# Mutating a minibinder against an MPN domain-containing protein

The target, an MPN domain-containing protein from an Actinomycetes bacterium: MTLRIRADIVTKILEQSRAEYPDECCGVILGPEGSDSAVELKPMINAAHSPTFYEFDSKDLLALYRELDEKSKEIVVVYHSHTETQAYPSRTDIAYASEPNAHYVLVSTRKEIAPETEFRSYRIIDGEVTEEPVEIITTP

The starting binder, 66 residues long: MFRNSPEKREVIREILDRFDELIDYVPNSGAFQHLVFSLFREARNSSPEDIRREAEEKFEELKKSQ

A model of the two together, with the target as the first chain:
Amino acid sequence: MTLRIRADIVTKILEQSRAEYPDECCGVILGPEGSDSAVELKPMINAAHSPTFYEFDSKDLLALYRELDEKSKEIVVVYHSHTETQAYPSRTDIAYASEPNAHYVLVSTRKEIAPETEFRSYRIIDGEVTEEPVEIITTP
Amino acid sequence: MFRNSPEKREVIREILDRFDELIDYVPNSGAFQHLVFSLFREARNSSPEDIRREAEEKFEELKKSQ
Repeated sequence: MTLRIRADIVTKILEQSRAEYPDECCGVILGPEGSDSAVELKPMINAAHSPTFYEFDSKDLLALYRELDEKSKEIVVVYHSHTETQAYPSRTDIAYASEPNAHYVLVSTRKEIAPETEFRSYRIIDGEVTEEPVEIITTP
Repeated sequence: MFRNSPEKREVIREILDRFDELIDYVPNSGAFQHLVFSLFREARNSSPEDIRREAEEKFEELKKSQ
């Protein structure tokens, strides 16, 4: 499985992660139902306000699910940043990965970030983590 | 979300409305997020009646975590 993602979306996620540092940033990327097309970036507030943990604000999360229903969208990507560790999901991240069809993207904002080494995508199914390739595309 | 199942869409809307009523009652965003994600994951493979029953169970669990 491969995550195909536009370069401008990757850039915006990296910008968000740097802007939120020293806190973890988080968000989702939406697409049409059934498409697996990561096309609509939705940055979200980290309600934990923490450099080591993220969580979505409860009202924002409900609003998101209402939008998915009303607009026939799905969550294609769930992403967050790590501030001092590599871009790999923690035990907590794995336990809370409740969207098995989603791509789980991690970015690391530790001292120096190289996009190809610190922007990674995973499938997390029943607690099992599998890294997948990321194909950065420049067309819509 | 469940555009091919009108009955499920109606139940899901009822559940979202119920969460809106409960949200100010719930002090822990992490527990709330886990509950929401797990419920909607299960809904994909459940009947409308099972979704309602599962939602009620989750709401009761949420209340007990107070």

The site centres on a target helix bearing Leu61, Leu62, Tyr65, Arg66 and Asp69, with loop residues such as Glu33, Phe56, Ser98 and Glu99 nearby. The binder meets it with two helices and an N-terminal loop. All structures and effects on binding described here come from calculation rather than experiment.

Every mutation is in the binder, and each variant is compared with the parent sequence, the best design up to that point.

## 1. F37Y

What does adding a hydroxyl to Phe37, in binder helix 2, do?

Result: Predicted affinity is higher, and F37Y enters the parent sequence. Tyr37 keeps the old ring's contacts with target Leu61, Tyr65 and Ser98 but leaves Phe56. Elsewhere, binder Ser29 and Gln33 gain hydrogen bonds to target Glu55 and Ser58, while binder Gly30 loses its bond to Glu55. At target Glu33, a backbone hydrogen bond from binder Phe2 replaces the Arg3 salt bridge. The hydroxyl has no evident partner, so the benefit may come from this resettling.

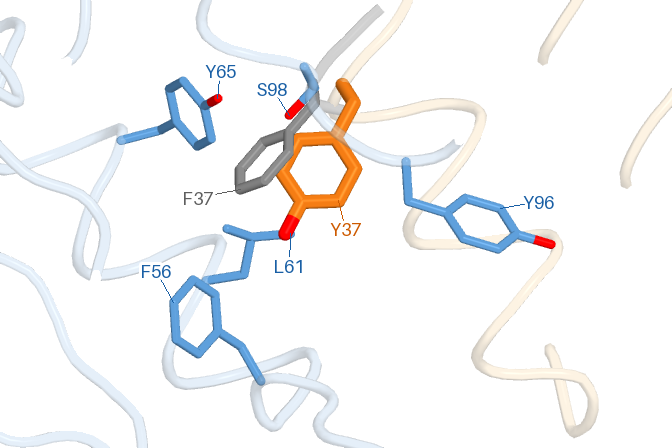
F37Y, with the old side chain in gray, the new one in orange, and target Phe56, Leu61, Tyr65, Tyr96 and Ser98 in blue. In every panel, a dashed line is a polar contact in that particular model; the description keeps to bonds found in a majority of the models.

## 2. F2N

How does a small amide compare with Phe2 in the binder's N-terminal loop?

Result: The variant ranks about the same and is not kept. Phe2 hydrogen-bonds to target Glu33 through its backbone, whereas Asn2 only grazes that residue. Neither the ring nor the bond appears to matter much.

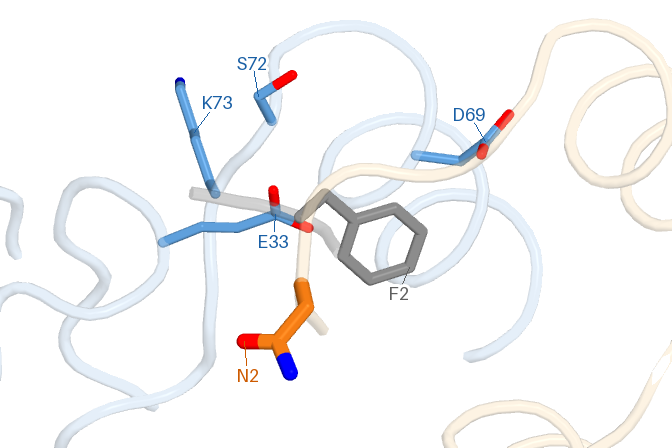
F2N near target Glu33, Asp69, Ser72 and Lys73.

## 3. F19Y

What does adding a hydroxyl to Phe19, in binder helix 1, do?

Result: The calculation strongly disfavors it, so Phe19 stays. That ring rests against target Leu62, and with tyrosine the binder can no longer be placed reliably. A plausible reason is that the hydroxyl enters a tight, nonpolar space without a hydrogen-bond partner.

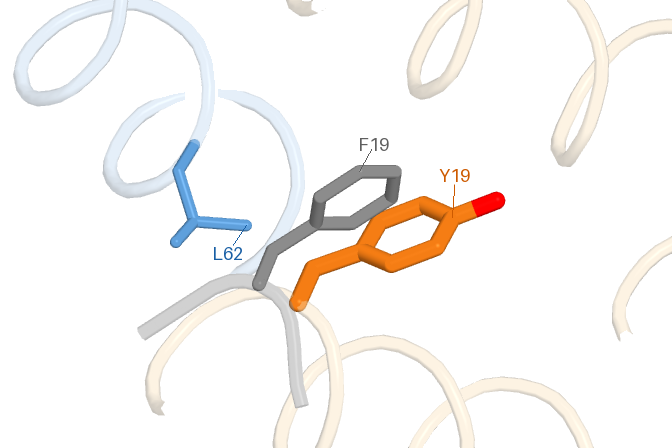
F19Y beside target Leu62.

## 4. M1Q/G30T

What follows from glutamine at the binder's N-terminus and threonine in helix 2?

Result: Predicted affinity is lower, and the pair is dropped. Met1 brushes target Glu33, while Gln1 has no lasting contact. Gly30 hardly reaches target Glu55, but Thr30 hydrogen-bonds to it and touches target Tyr96, as binder His34 now does too. Binder Phe2 loses its bond to Glu33. These mostly added contacts do not explain the decline.

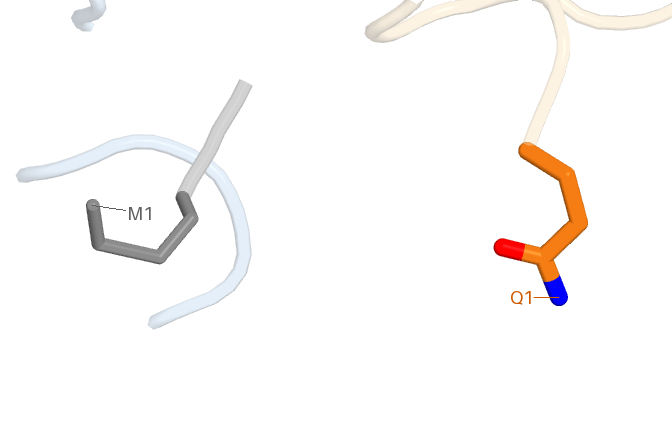
M1Q, with the old binder laid onto the new pose and no target residue close enough to draw.

## 5. F19D/Y37P

How does the binder respond to aspartate in helix 1 and proline in helix 2?

Result: It ranks far worse, has no dependable modelled position, and is discarded. In the parent sequence, Phe19 covers target Leu62 and Tyr37 lies against target Leu61, Tyr65 and Ser98. Aspartate brings charge to a nonpolar contact, and proline removes a ring and tends to break helices. Either could be responsible.

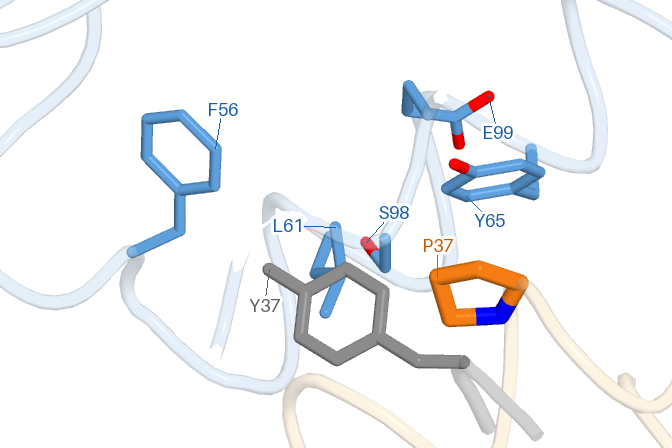
Y37P among target Phe56, Leu61, Tyr65, Ser98 and Glu99.

## 6. F19L

What happens when an aliphatic side chain replaces the binder's Phe19?

Result: Predicted affinity is essentially unchanged, and the parent sequence stands. Leu19 meets target Leu62 just as phenylalanine does. Together with F19Y, this suggests that the position needs a nonpolar group of suitable size, aromatic or not.

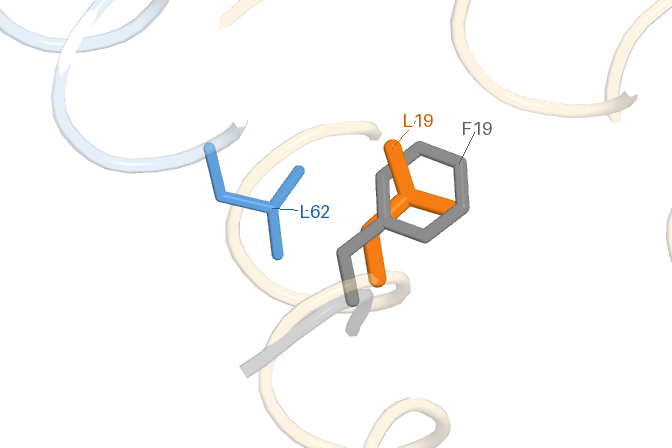
F19L beside target Leu62.

## 7. M1F

What is the effect of an aromatic ring at the binder's first residue?

Result: This variant is expected to be a weaker binder and is set aside. Where Met1 only skims target Glu33, Phe1 forms a backbone hydrogen bond to it and leans on target Tyr65 and Leu68. The contacts leave the loss unexplained, a reminder that touching more of the target need not help.

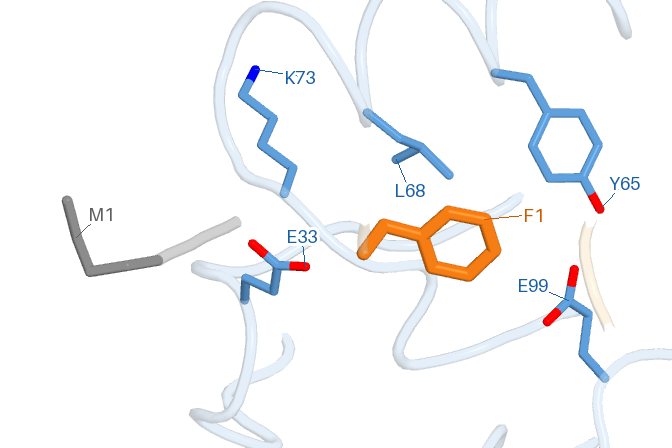
M1F, with the old binder laid onto the new pose, near target Glu33, Tyr65, Leu68, Lys73 and Glu99.

## 8. F19W/D20N

What comes of a larger ring and a neutral amide side by side in binder helix 1?

Result: Predicted affinity is far lower, and neither mutation is retained. The parent sequence has Phe19 on target Leu62 and Asp20 in a salt bridge with target Arg66, but the variant yields no trustworthy complex. Tryptophan may be too bulky, and asparagine lacks the charge that complements arginine. Their effects cannot be separated here.

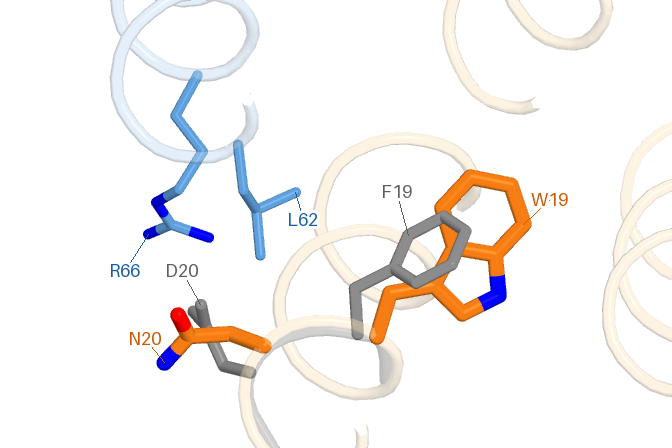
F19W/D20N with target Leu62 and Arg66.

## 9. F40M

How does methionine compare with Phe40 in binder helix 2?

Result: The calculation favors F40M, which joins F37Y in the parent sequence. Both side chains lie against target Tyr65, and the flexible methionine may fit that ring more comfortably. Elsewhere, binder Arg3 regains its salt bridge with target Glu33 as Phe2 loses its bond there, and binder Asp24 loses a salt bridge with target Lys59.

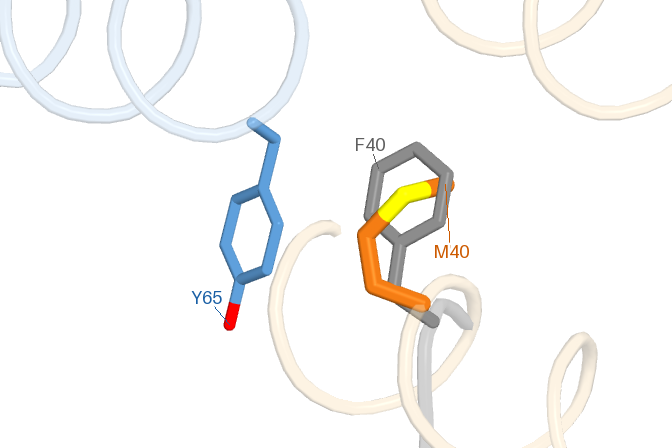
F40M beside target Tyr65.

## 10. R3V

What happens when valine replaces Arg3 in the binder's N-terminal loop?

Result: The ranking hardly moves, and Arg3 stays. The salt bridge with target Glu33 gives way to a glancing contact from Val3. An ion pair on a loop that is probably mobile and exposed to water may be worth little.

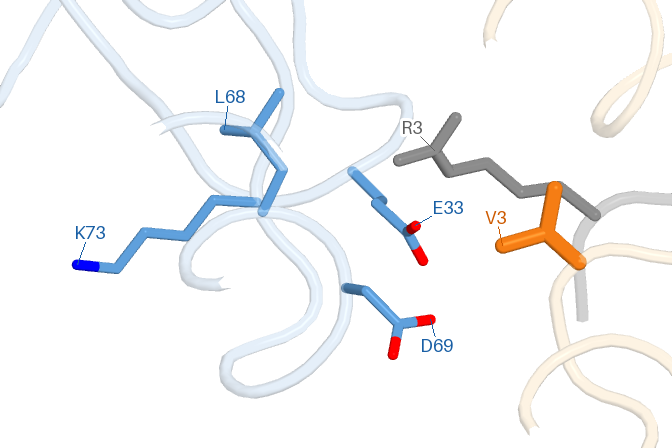
R3V near target Glu33, Leu68, Asp69 and Lys73.

## 11. R9K/L16A

What follows from shortening Arg9 and Leu16 in binder helix 1?

Result: The variant is expected to be a much weaker binder and is rejected. Arg9 forms a salt bridge with target Asp69 and hydrogen-bonds to its backbone and to target Ser72. Leu16 sits against target Tyr65 and Arg66, with a backbone hydrogen bond to the latter. After the mutations, the binder's placement is uncertain. Lysine keeps the charge but lacks arginine's spread of hydrogen-bond donors, and alanine gives up nonpolar bulk. Either or both may matter.

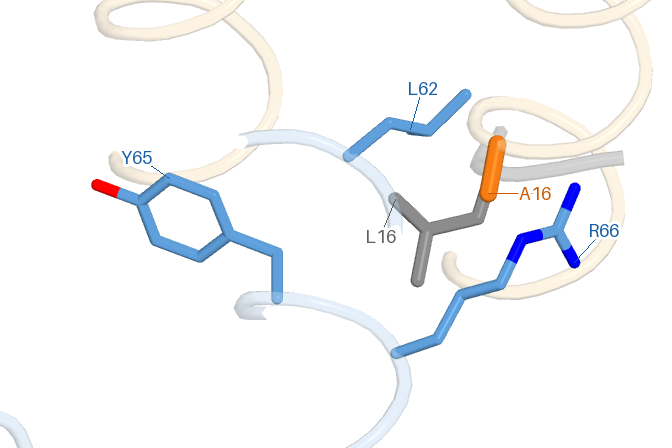
L16A with target Leu62, Tyr65 and Arg66.

## 12. R3E/Q33N

How does the binder fare with a reversed charge in its N-terminal loop and a shorter amide in helix 2?

Result: It ranks better, and both mutations pass into the parent sequence. Glu3 gives up the salt bridge with target Glu33 and finds no stable partner. Like Gln33, Asn33 hydrogen-bonds to target Ser58 and the Phe56 backbone and touches Ser58 and Leu61, but it no longer reaches Glu55. The shorter amide may hold those bonds with less flexibility to lose, though neither mutation is tested alone.

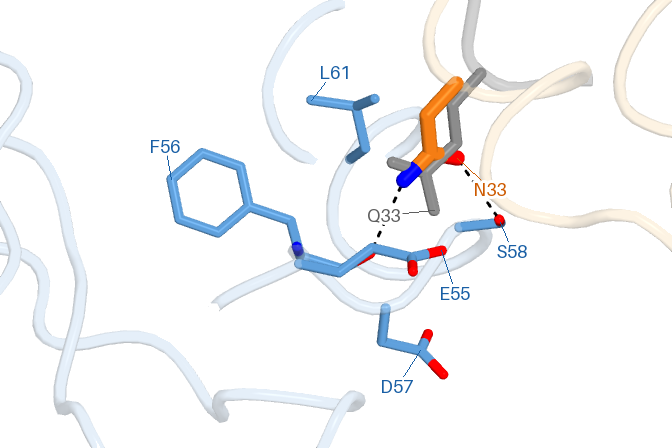
Q33N among target Glu55, Phe56, Asp57, Ser58 and Leu61.

## 13. F2N

What does asparagine at binder position 2 do now that Glu3 is its neighbour?

Result: The calculation is indifferent, and Phe2 remains. Neither side chain engages the target persistently, which fits the unchanged ranking.

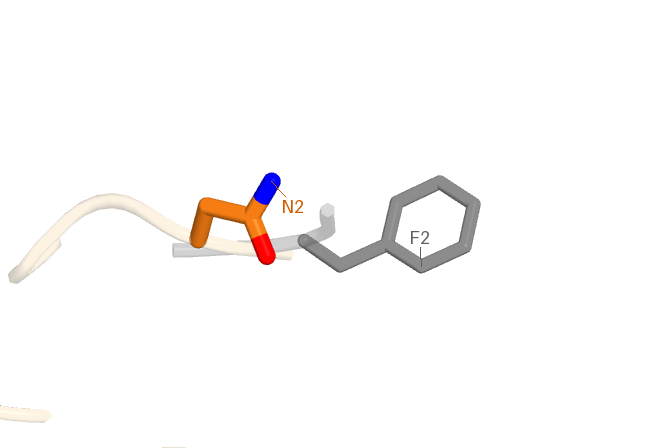
F2N, with no target residue close enough to draw.

## 14. Y37E/R44V

What is the effect of glutamate for Tyr37 and valine for Arg44 in binder helix 2?

Result: Predicted affinity is about level, so the parent sequence is unchanged. Glu37 keeps target Leu61 but loses Tyr65 and Ser98, and Val44 forfeits the salt bridge with target Glu99. Binder Arg13 also loses its salt bridge with target Asp69, and binder Asn33 its packing against target Ser58. Meanwhile, binder Met1 gains a backbone hydrogen bond to target Glu33 and settles against Tyr65 and Leu68. That may compensate, or the lost contacts may be modest contributors.

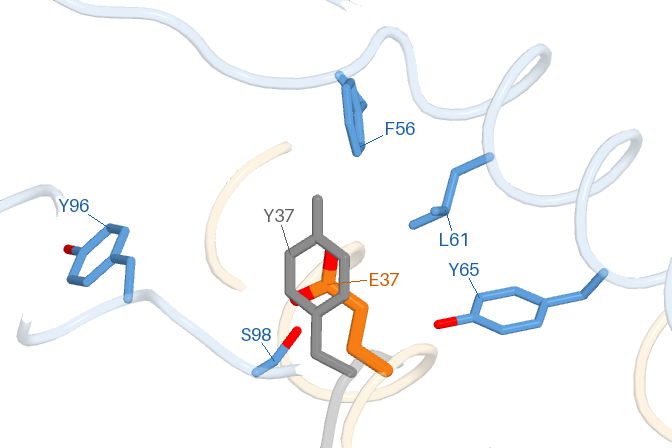
Y37E among target Phe56, Leu61, Tyr65, Tyr96 and Ser98.

## 15. M1Q

What does glutamine at the binder's N-terminus do on its own?

Result: It ranks much like the parent sequence and is not adopted. Neither Met1 nor Gln1 holds onto the target, although binder Arg41 gains a hydrogen bond to the backbone of target Ser98. This hints that G30T caused the decline in variant 4, but the parent sequence has changed since then.

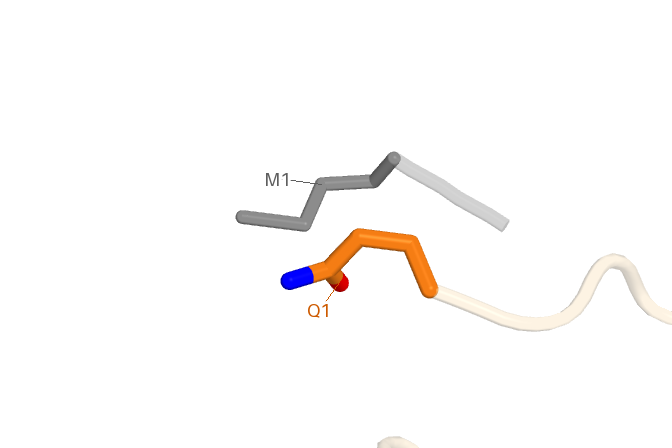
M1Q, with the old binder laid onto the new pose and no target residue close enough to draw.

## 16. M40R

How does arginine compare with Met40 in binder helix 2?

Result: The calculation disfavors it, and Met40 is retained. Arg40 keeps the contact with target Tyr65 and adds packing and a salt bridge with target Glu99, while binder Arg44 gains a hydrogen bond to the target's Ser98 backbone. Stripping water from a charge beside Tyr65 may cost more than these additions repay.

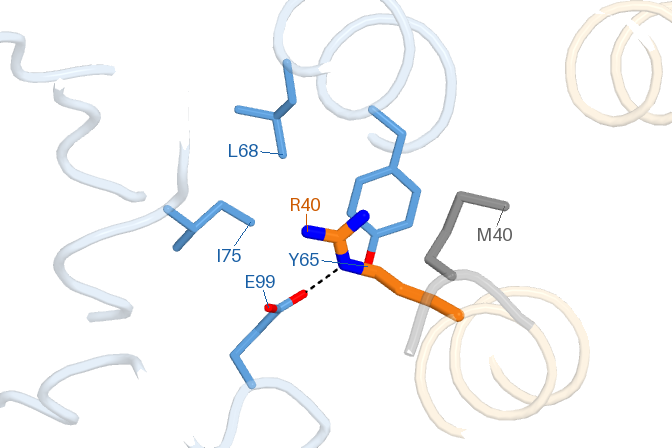
M40R near target Tyr65, Leu68, Ile75 and Glu99.

## The final design

The best design overall is variant 12, which carries R3E/Q33N/F37Y/F40M. It ranks far better than the starting binder, and its interface is predicted with confidence.

Its sequence: MFENSPEKREVIREILDRFDELIDYVPNSGAFNHLVYSLMREARNSSPEDIRREAEEKFEELKKSQ

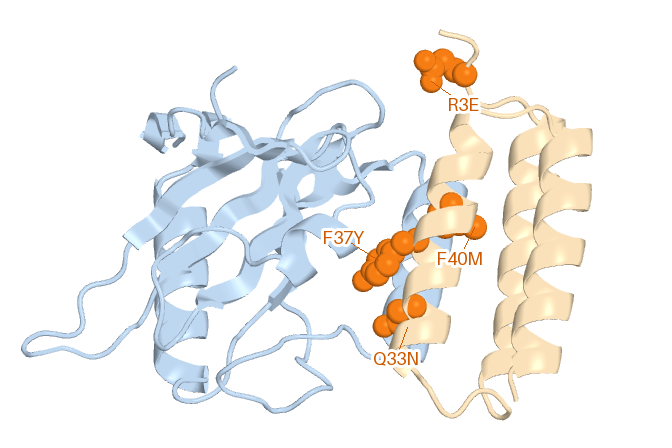
The final complex, with the target in pale blue, the binder in pale orange, and side chains that differ from the start as orange spheres.

## What this target wants from a binder

The predictions favor nonpolar cover for target Leu61, Leu62 and Tyr65, supplied by binder Leu16, Phe19, Phe32, Val36, Tyr37 and Met40. Position 19 accepts phenylalanine or leucine, and methionine ranks above phenylalanine and arginine at position 40. Tyrosine ranks above phenylalanine at position 37, although glutamate is tolerated there alongside R44V.

Around this patch, the favored design matches charges: binder Arg9 and Arg13 face target Asp69, and binder Asp17 and Asp20 face target Arg66. An amide at binder position 33 hydrogen-bonds to target Ser58 and the Phe56 backbone. None of these residues is tested alone.

The predictions argue against tyrosine at binder position 19, arginine at 40 and phenylalanine at 1. They also strongly disfavor F19D/Y37P, F19W/D20N and R9K/L16A, and less severely M1Q/G30T. Contacts from the binder's N-terminal loop appear to offer little, so the calculation points to the fit of the two helices as the priority.